# An antibody Fv against a bacterial single-stranded DNA-binding protein

The starting design was an antibody Fv seated over a short loop, and the strands flanking it, on a single-stranded DNA-binding protein from Gammaproteobacteria.

Target sequence: MAINVITVSGNLGKDCEQRWTPAGKAVASFSLPVKQGYGEHEKTSWVICKMFGAKAEKLPEHLKKGTKVTVIGEFVMEEWTDQNGSKRSAPVIIVNQLDFGGNQAGGQKPQTQQAPARNEPPMDFDYDVPF

Starting design: VH: QVELVQSGAEVKKPGESLKISCKGSGYTFSDHNIGWVRQAPGKGLEWMGEINPEQDKSEYSPSFQGQVTISADKSISTAYLQWSSLKASDTAMYYCARMDKELETAAYWGQGTLVTVSS VL: DIALTQPASVSGSPGQSITISCTGTSSDPNFLQEISWYQQHPGKAPKLMIYEVSKRPSGVSNRFSGSKSGNTASLTISGLQAEDEADYYCSSEDTLRLRFVFGGGTKLTVL

Computed backbone of the complex, before any changes:
């Protein structure tokens, strides 16, 4: 088994979505903007974070647009064929641990938090993605 | 004792509608998803979709989306599988199964309903 | 995509042990942790024989055992008996795609 660990932080672009498996186990997902670089060269990469089990049952009510989190998990490119027959992929983190940034429900407001459109995933980012 | 009892065999013609049932007993009906499984003659098992009776919410495997309707009436502990217009290719055995969330498997099965669609 | 591949048929003689394989690939880290095995006699509903790779429900003979190595799960039947002649299916839940998946099935013939 190879090493596969990714640790990233970011603010949610939309509220976490909760869904259920056929057996009835909770799963949850949210999109996370991951920044790389500095200043005018800063880049944002959007990843999908997926949670399972107890985290998926308990955490979604606390994972709203703008919430800061740090996730530790496993990286995977999820692949599928869209409704037009085209092959698609998206970067996914299978979350092992999630920590809230804790930075600022009331004290230190994220000054870089923008209007929803600026901090939301691109409209076509998760288009046609199976959950 | 958990039991799932399905409605009887059906012989239909293409274009006719059909609704078959699966009645659960021996447990709290709304606590478990009910799945539907198709088995064409001589073929393997295919998962069609499931319903959460508590939320009255159905989900479908992609190849069955728009082809059938899965529903439930929790007041009589019954799940349903329904076609608006049968095709000859719908000829199959149909099973309901009670899902077990913790085991992530279909632990209890109905006896099956044979649907025959012939012109 | 997740797929569960089984041999189309296997055979054995009474008293022998046989093994049925179920091989799949998936990016879901829960894949194979949830694999189950079902026995189906002709005209009957499937019966759960193994869940969580290797656990038996109450009432299932200890002649049936399950195991996993890598991406392959195995159902082993020891002391093969005529009534073991049936179709056997593995299944798993893909939690990334929210799908319940069956293997293609294996016909066991007891000669």
């Amino acid at each position: 088994m190879a090493i596969n660990v990714i640790t990233v932080s970011g603010n949610l672009g939309k509220d976490c979505e909760q869904r259920w498996t056929p057996a009835g186990k909770a799963v949850a997902s949210f999109s996370l903007p991951v920044k790389q670089g500095y200043g005018e060269h800063e880049k944002t990469s959007w990843v999908i974070c997926k949670m399972f089990g107890a985290k998926a049952e308990k955490l979604p009510e606390h994972l709203k647009k703008g919430t800061k989190v740090t996730v530790i998990g496993e990286f995977v490119m999820e692949e599928w064929t869209d409704q037009n027959g085209s092959k698609r992929s998206a970067p996914v983190i299978i979350v092992n641990q999630l920590d809230f940034g804790g930075n600022q429900a009331g004290g230190q407001k994220p000054q870089t938090q923008q209007a929803p459109a600026r901090n939301e995933p691109p409209m076509d980012f998760d288009y046609d993605v199976p959950f | 004792q958990v039991e799932l009892v399905q409605s009887g065999a059906e012989v239909k013609k293409p274009g006719e509608s059909l609704k078959i049932s699966c009645k659960g007993s021996g447990y709290t009906f709304s606590d478990h998803n009910i799945g539907w499984v198709r088995q064409a003659p001589g073929k393997g098992l295919e998962w069609m979709g499931e319903i959460n009776p508590e939320q009255d919410k159905s989900e479908y495997s992609p190849s069955f989306q728009g082809q059938v309707t899965i529903s439930a009436d929790k007041s009589i502990s019954t799940a349903y599988l329904q076609w608006s217009s049968l095709k000859a290719s719908d000829t199959a055995m149909y099973y309901c199964a009670r899902m077990d969330k913790e085991l992530e498997t279909a632990a209890y099965w109905g006896q099956g309903t044979l649907v025959t669609v012939s012109s | 995509d997740i797929a569960l591949t089984q041999p189309a048929s296997v055979s054995g003689s009474p008293g022998q042990s046989i093994t049925i394989s179920c091989t799949g690939t998936s990016s879901d880290p829960n894949f194979l942790q949830e694999i189950s095995w079902y026995q189906q006699h002709p005209g009957k509903a499937p019966k759960l024989m193994i869940y969580e790779v290797s656990k038996r429900p109450s009432g299932v003979s200890n002649r049936f055992s399950g195991s996993k190595s890598g991406n392959t799960a195995s159902l082993t039947i020891s002391g093969l008996q005529a009534e073991d002649e049936a179709d056997y299916y593995c299944s798993s839940e893909d939690t990334l795609r929210l799908r319940f998946v069956f293997g293609g099935g294996t016909k066991l013939t007891v000669l």

Every structure and binding outcome here came from computation, not experiment. Numbering is sequential along each chain and follows no antibody scheme.

Target P22 sat at the center, surrounded by heavy-chain W47, E50 and M99 and light-chain F100, with heavy-chain N33 hydrogen-bonded to its backbone. Light-chain E93 hydrogen-bonded to target T21 and the A23 backbone. To one side, light-chain L98 lay against target R19, T21, V27 and F131; to the other, heavy-chain K101 and E104 met target K25. Each trial modified the best design so far, called the parent.

## The central loop and its flanks

Trial 1 introduced heavy-chain E104S + light-chain L98I, and the result was an improvement in predicted binding. Serine traded a salt bridge with target K25 for a hydrogen bond, while isoleucine kept leucine's partners. New hydrogen bonds also joined heavy-chain N33 to the target T21 backbone and light-chain D1 to target T81. Neither replacement could be credited alone, and both were carried forward.

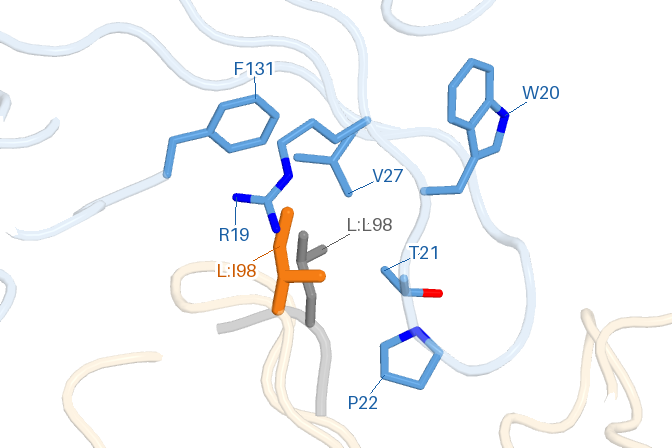
Light-chain L98I beside target R19, T21, V27 and F131, with the old side chain gray, the new one orange and target residues blue. Dashes in these pictures mark polar contacts in a single prediction; the text counts only contacts that most of the models share.

Trial 2 set heavy-chain D100F + K101F against the parent, and the predicted advantage went to the parent by a wide margin. The aspartate had only grazed target A23, but the lysine had lain along A23, G24 and K25. The variant could not be placed reliably on the target, perhaps because two rigid rings were too bulky for this turn.

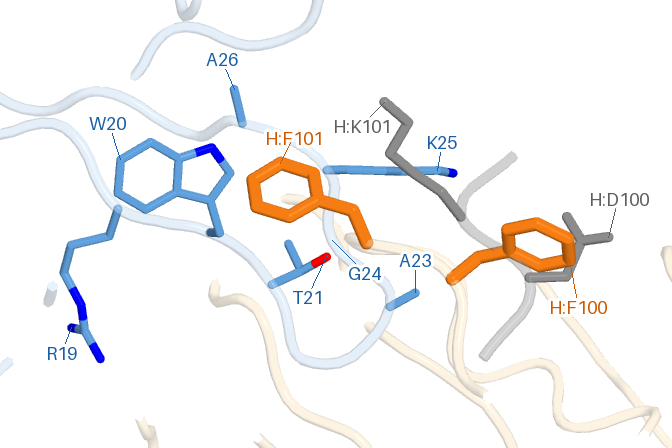
Heavy-chain D100F + K101F, overlaid on the parent's pose near target A23, G24 and K25.

In trial 3, heavy-chain K101D + E102D badly hurt predicted binding. The glutamate had only brushed target K25, so the lysine's packing seemed the likelier loss: aspartate is much shorter and oppositely charged. With no dependable model of this complex, that remained an inference.

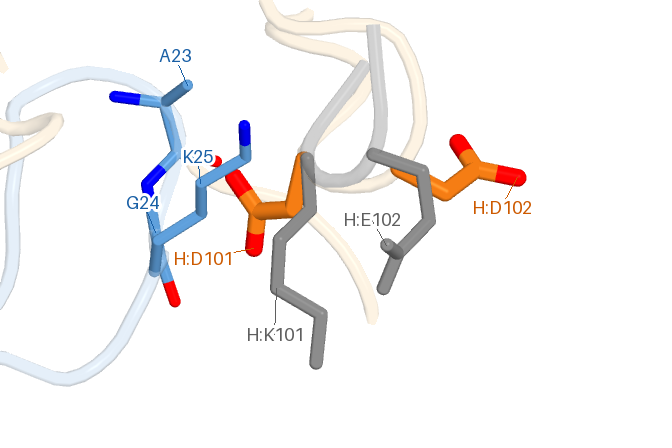
Heavy-chain K101D + E102D, overlaid on the parent's pose near target A23, G24 and K25.

## The light chain at target K25 and K50

The trial 4 variant, light-chain E34Y + L96Y, was predicted to perform far worse than the parent. Light-chain E34 had formed a salt bridge with target K25, while light-chain L96 had touched target F52 and made a backbone hydrogen bond to K50. No convincing bound arrangement emerged; either tyrosine may have crowded its site.

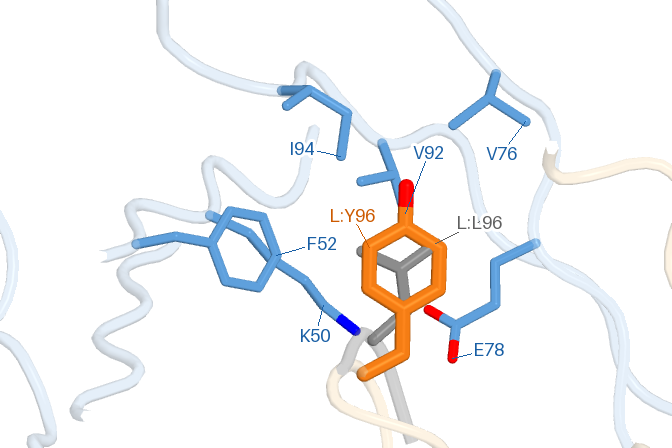
Light-chain L96Y among target K50, F52, V76 and E78.

In trial 5, variant light-chain E34W + L96K behaved as a severely compromised binder in the prediction. The same contacts were at stake, and placement was again uncertain. Tryptophan added bulk and lysine brought positive charge near target K50, so either could have been responsible. The trial 1 design remained the parent.

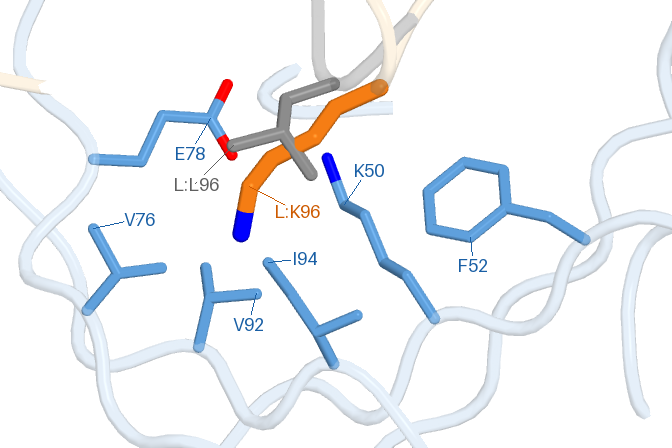
Light-chain L96K, overlaid on the parent's pose near target K50, F52 and E78.

## CDR-L3 and the hydrogen bonds to the central loop

Trial 6 introduced light-chain E93D + R97L, with essentially no shift in predicted binding. Aspartate preserved the hydrogen bonds to target T21 and A23, though not the packing against P22. The arginine had made a salt bridge with target E78, rested against W80 and bonded to the D128 and V129 backbones; leucine lay against target P130 instead. Elsewhere, heavy-chain E59 lost its salt bridge to target R19, while heavy-chain K101 gained one to target E57. Gains may have offset losses, and the parent was kept.

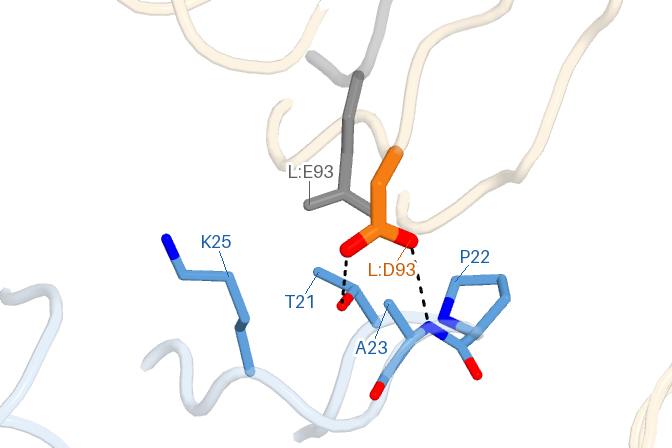
Light-chain E93D beside target T21, P22, A23 and K25.

Trial 7 compared heavy-chain N33Y + light-chain R97G with the parent, and the prediction strongly favored the parent. The asparagine had hydrogen-bonded to the backbone of target T21 and P22, a geometry tyrosine would struggle to copy. Glycine removed the side chain that reached target E78 and W80. No trustworthy structure emerged to show how either site responded.

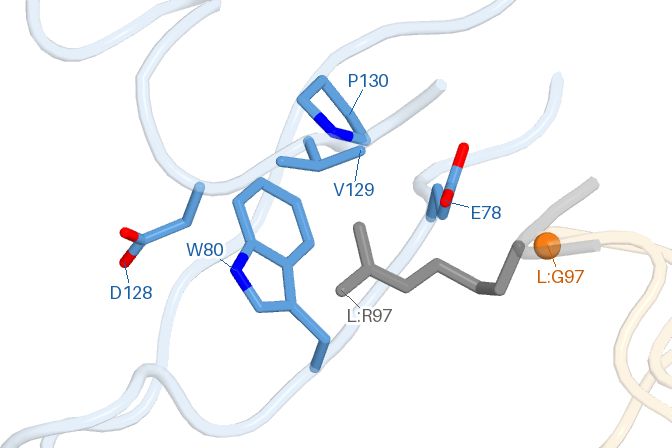
Light-chain R97G, overlaid on the parent's pose near target E78, W80 and V129.

In trial 8, light-chain E34L + I98L helped predicted binding, giving a new parent. The restored light-chain L98 kept isoleucine's partners and also reached target W20. Light-chain L34 gave up the salt bridge to target K25 and hardly touched it. As in trial 1, an improvement accompanied the loss of a bridge to that lysine, suggesting that these bridges did little to repay the cost of pulling charged groups out of water.

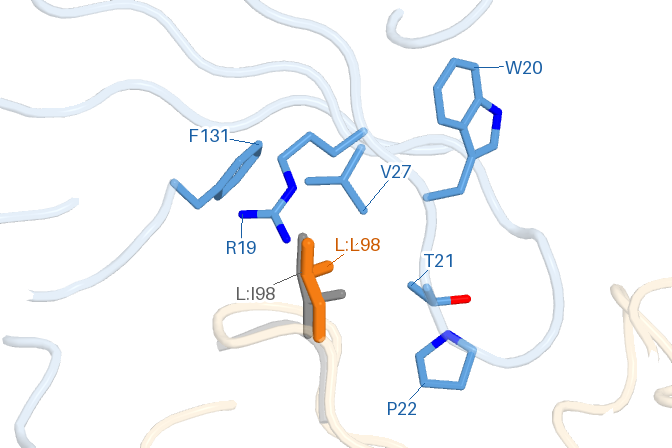
Light-chain I98L beside target R19, W20, T21, V27 and F131.

Trial 9's variant, light-chain E93F + L98A, performed far worse than the parent in the calculations. Phenylalanine could not supply glutamate's hydrogen bonds to target T21 and A23, and alanine was probably too small to cover V27 and F131. The variant's position on the target was unresolved, so this reading rested on the parent's contacts.

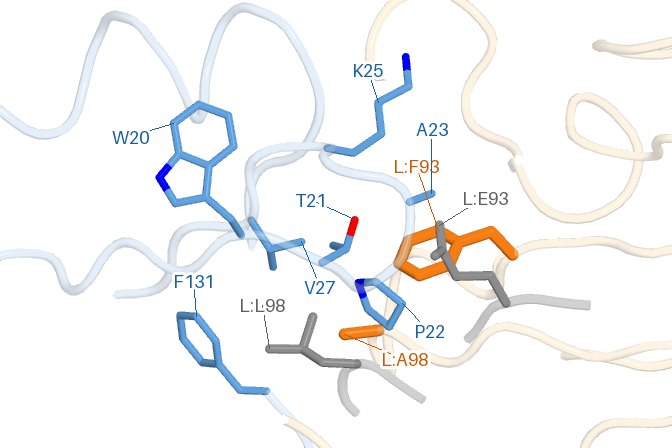
Light-chain E93F + L98A near target T21, A23, V27 and F131.

In trial 10, variant heavy-chain N33D + light-chain L34F was modelled as a much weaker binder. Aspartate lost the hydrogen bond to the target P22 backbone, and heavy-chain W47 lost contact with that proline. Asparagine's side chain can donate a hydrogen bond to a backbone carbonyl, whereas charged aspartate cannot, which may explain the decline. The phenylalanine did settle against target K25, but its own effect could not be separated.

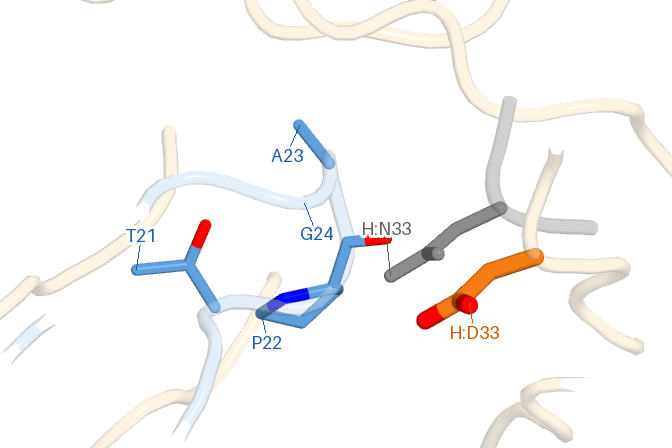
Heavy-chain N33D beside target T21, P22, A23 and G24.

## The strands bearing target R19, W20 and E78

Trial 11 introduced heavy-chain E59A + light-chain R97Q, and predicted binding declined steeply. Alanine lost the salt bridge to target R19. Glutamine lost the one to target E78 and only skimmed E79 and W80. At least one of these charge pairs therefore seemed to matter.

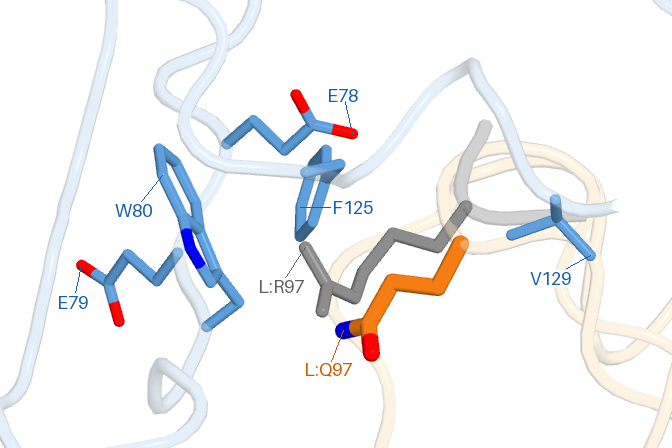
Light-chain R97Q near target E78, E79 and W80.

Trial 12 matched heavy-chain Q55R + light-chain R97H against the parent, and the computed advantage lay with the parent. Heavy-chain R55 packed against target W20, as glutamine had. Histidine, shorter than arginine and mostly uncharged, let go of target E78 and W80 and scarcely reached F131, making it the likelier cause.

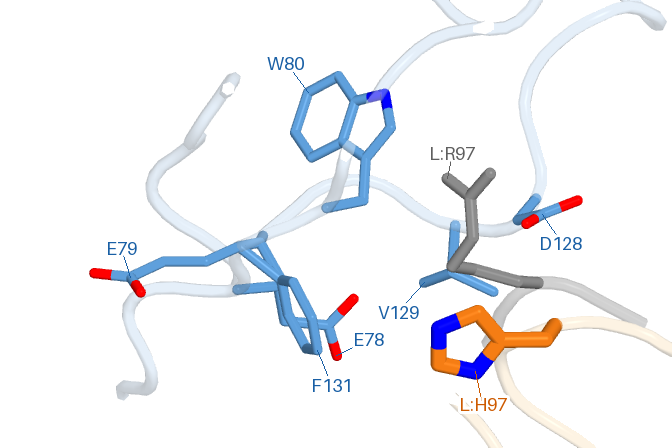
Light-chain R97H near target E78, W80 and F131.

In trial 13, heavy-chain N52I + light-chain R97K helped predicted binding, and both replacements entered the parent. Isoleucine placed a nonpolar surface against target W20, where asparagine had made no consistent contact. Lysine retained the target E78 salt bridge and W80 packing and added a hydrogen bond to the E79 backbone. Light-chain P29 also gained contact with target V76. Either replacement, or both, could have brought the benefit.

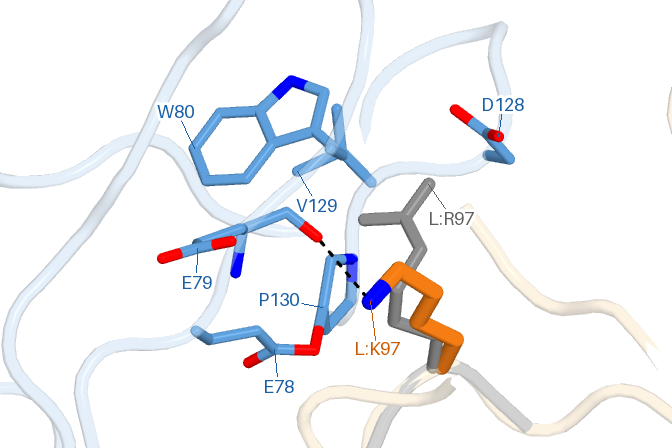
Light-chain R97K beside target E78, E79 and W80.

## Packing around target V27, K50 and P22

The trial 14 variant, heavy-chain E59Q + light-chain L98G, was expected to perform far worse than the parent. Glutamine removed the charge paired with target R19, and glycine removed the side chain covering R19, T21, V27 and F131. Both losses were plausible causes, although no reliable complex was obtained.

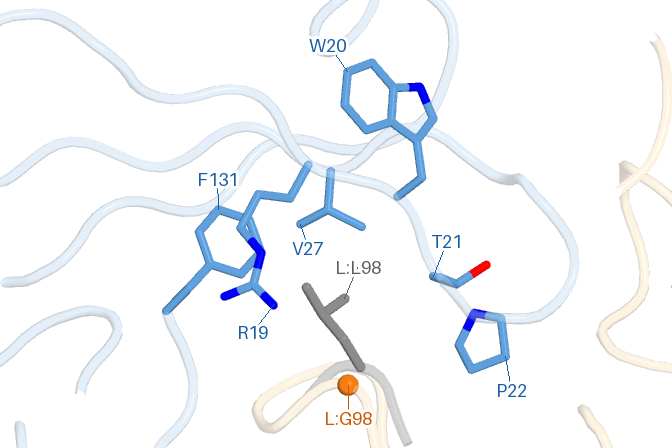
Light-chain L98G, overlaid on the parent's pose near target R19, T21, V27 and F131.

In trial 15, variant heavy-chain M99F + light-chain L96I behaved as a greatly weakened binder in the model. Phenylalanine kept methionine's contacts with target P22 and A23. Isoleucine lost the backbone hydrogen bond to target K50 and only grazed K50 and E78, while light-chain P29 lost contact with target V76 and I94. Branching close to the backbone may have shifted CDR-L3, though the larger ring could also have disturbed the fit. The parent stayed.

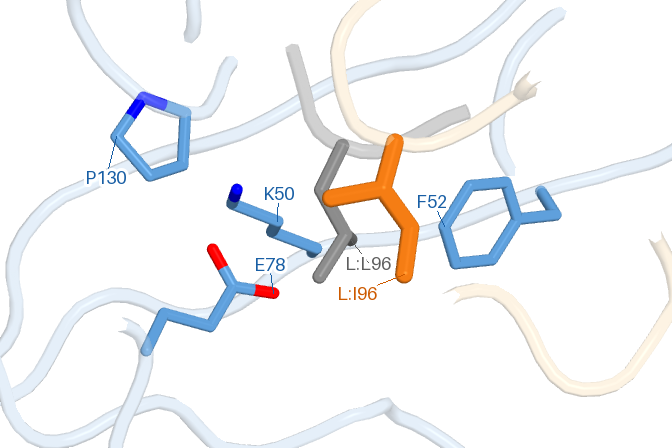
Light-chain L96I near target K50, F52, E78 and P130.

## The whole interface

The trial 13 design ranked highest, with far better predicted binding than the start. It carried heavy-chain N52I + E104S and light-chain E34L + R97K, with light-chain position 98 back at its starting leucine.

Final design: VH: QVELVQSGAEVKKPGESLKISCKGSGYTFSDHNIGWVRQAPGKGLEWMGEIIPEQDKSEYSPSFQGQVTISADKSISTAYLQWSSLKASDTAMYYCARMDKELSTAAYWGQGTLVTVSS VL: DIALTQPASVSGSPGQSITISCTGTSSDPNFLQLISWYQQHPGKAPKLMIYEVSKRPSGVSNRFSGSKSGNTASLTISGLQAEDEADYYCSSEDTLKLRFVFGGGTKLTVL

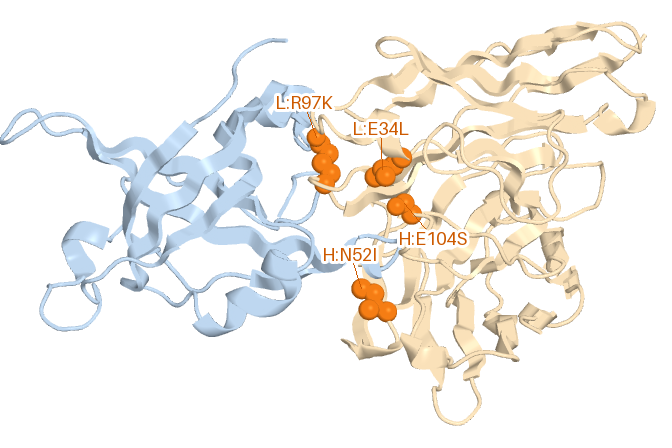
The final complex, with the target pale blue, the binder pale orange and side chains that differ from the start as orange spheres.

Because replacements came in pairs, preferences at single positions remained inferences. The predictions favored enclosing target P22 with heavy-chain W47, E50 and M99 and light-chain F100. Around that core, they favored a small hydrogen-bond donor at heavy-chain 33, a long lysine at heavy-chain 101 and an acid at light-chain 93, where aspartate appeared tolerable.

On the flanks, they favored leucines at light-chain 96 and 98, a nonpolar heavy-chain 52 against target W20, and an acidic heavy-chain 59 facing target R19. A long, positive side chain at light-chain 97 suited target E78 and W80, although a leucine variant with different contacts held level. Target K25 did not appear to need acids at heavy-chain 104 or light-chain 34. The predictions disfavored variants that added aromatic bulk around the central loop, removed its hydrogen-bond partners, or cut light-chain 98 down to alanine or glycine.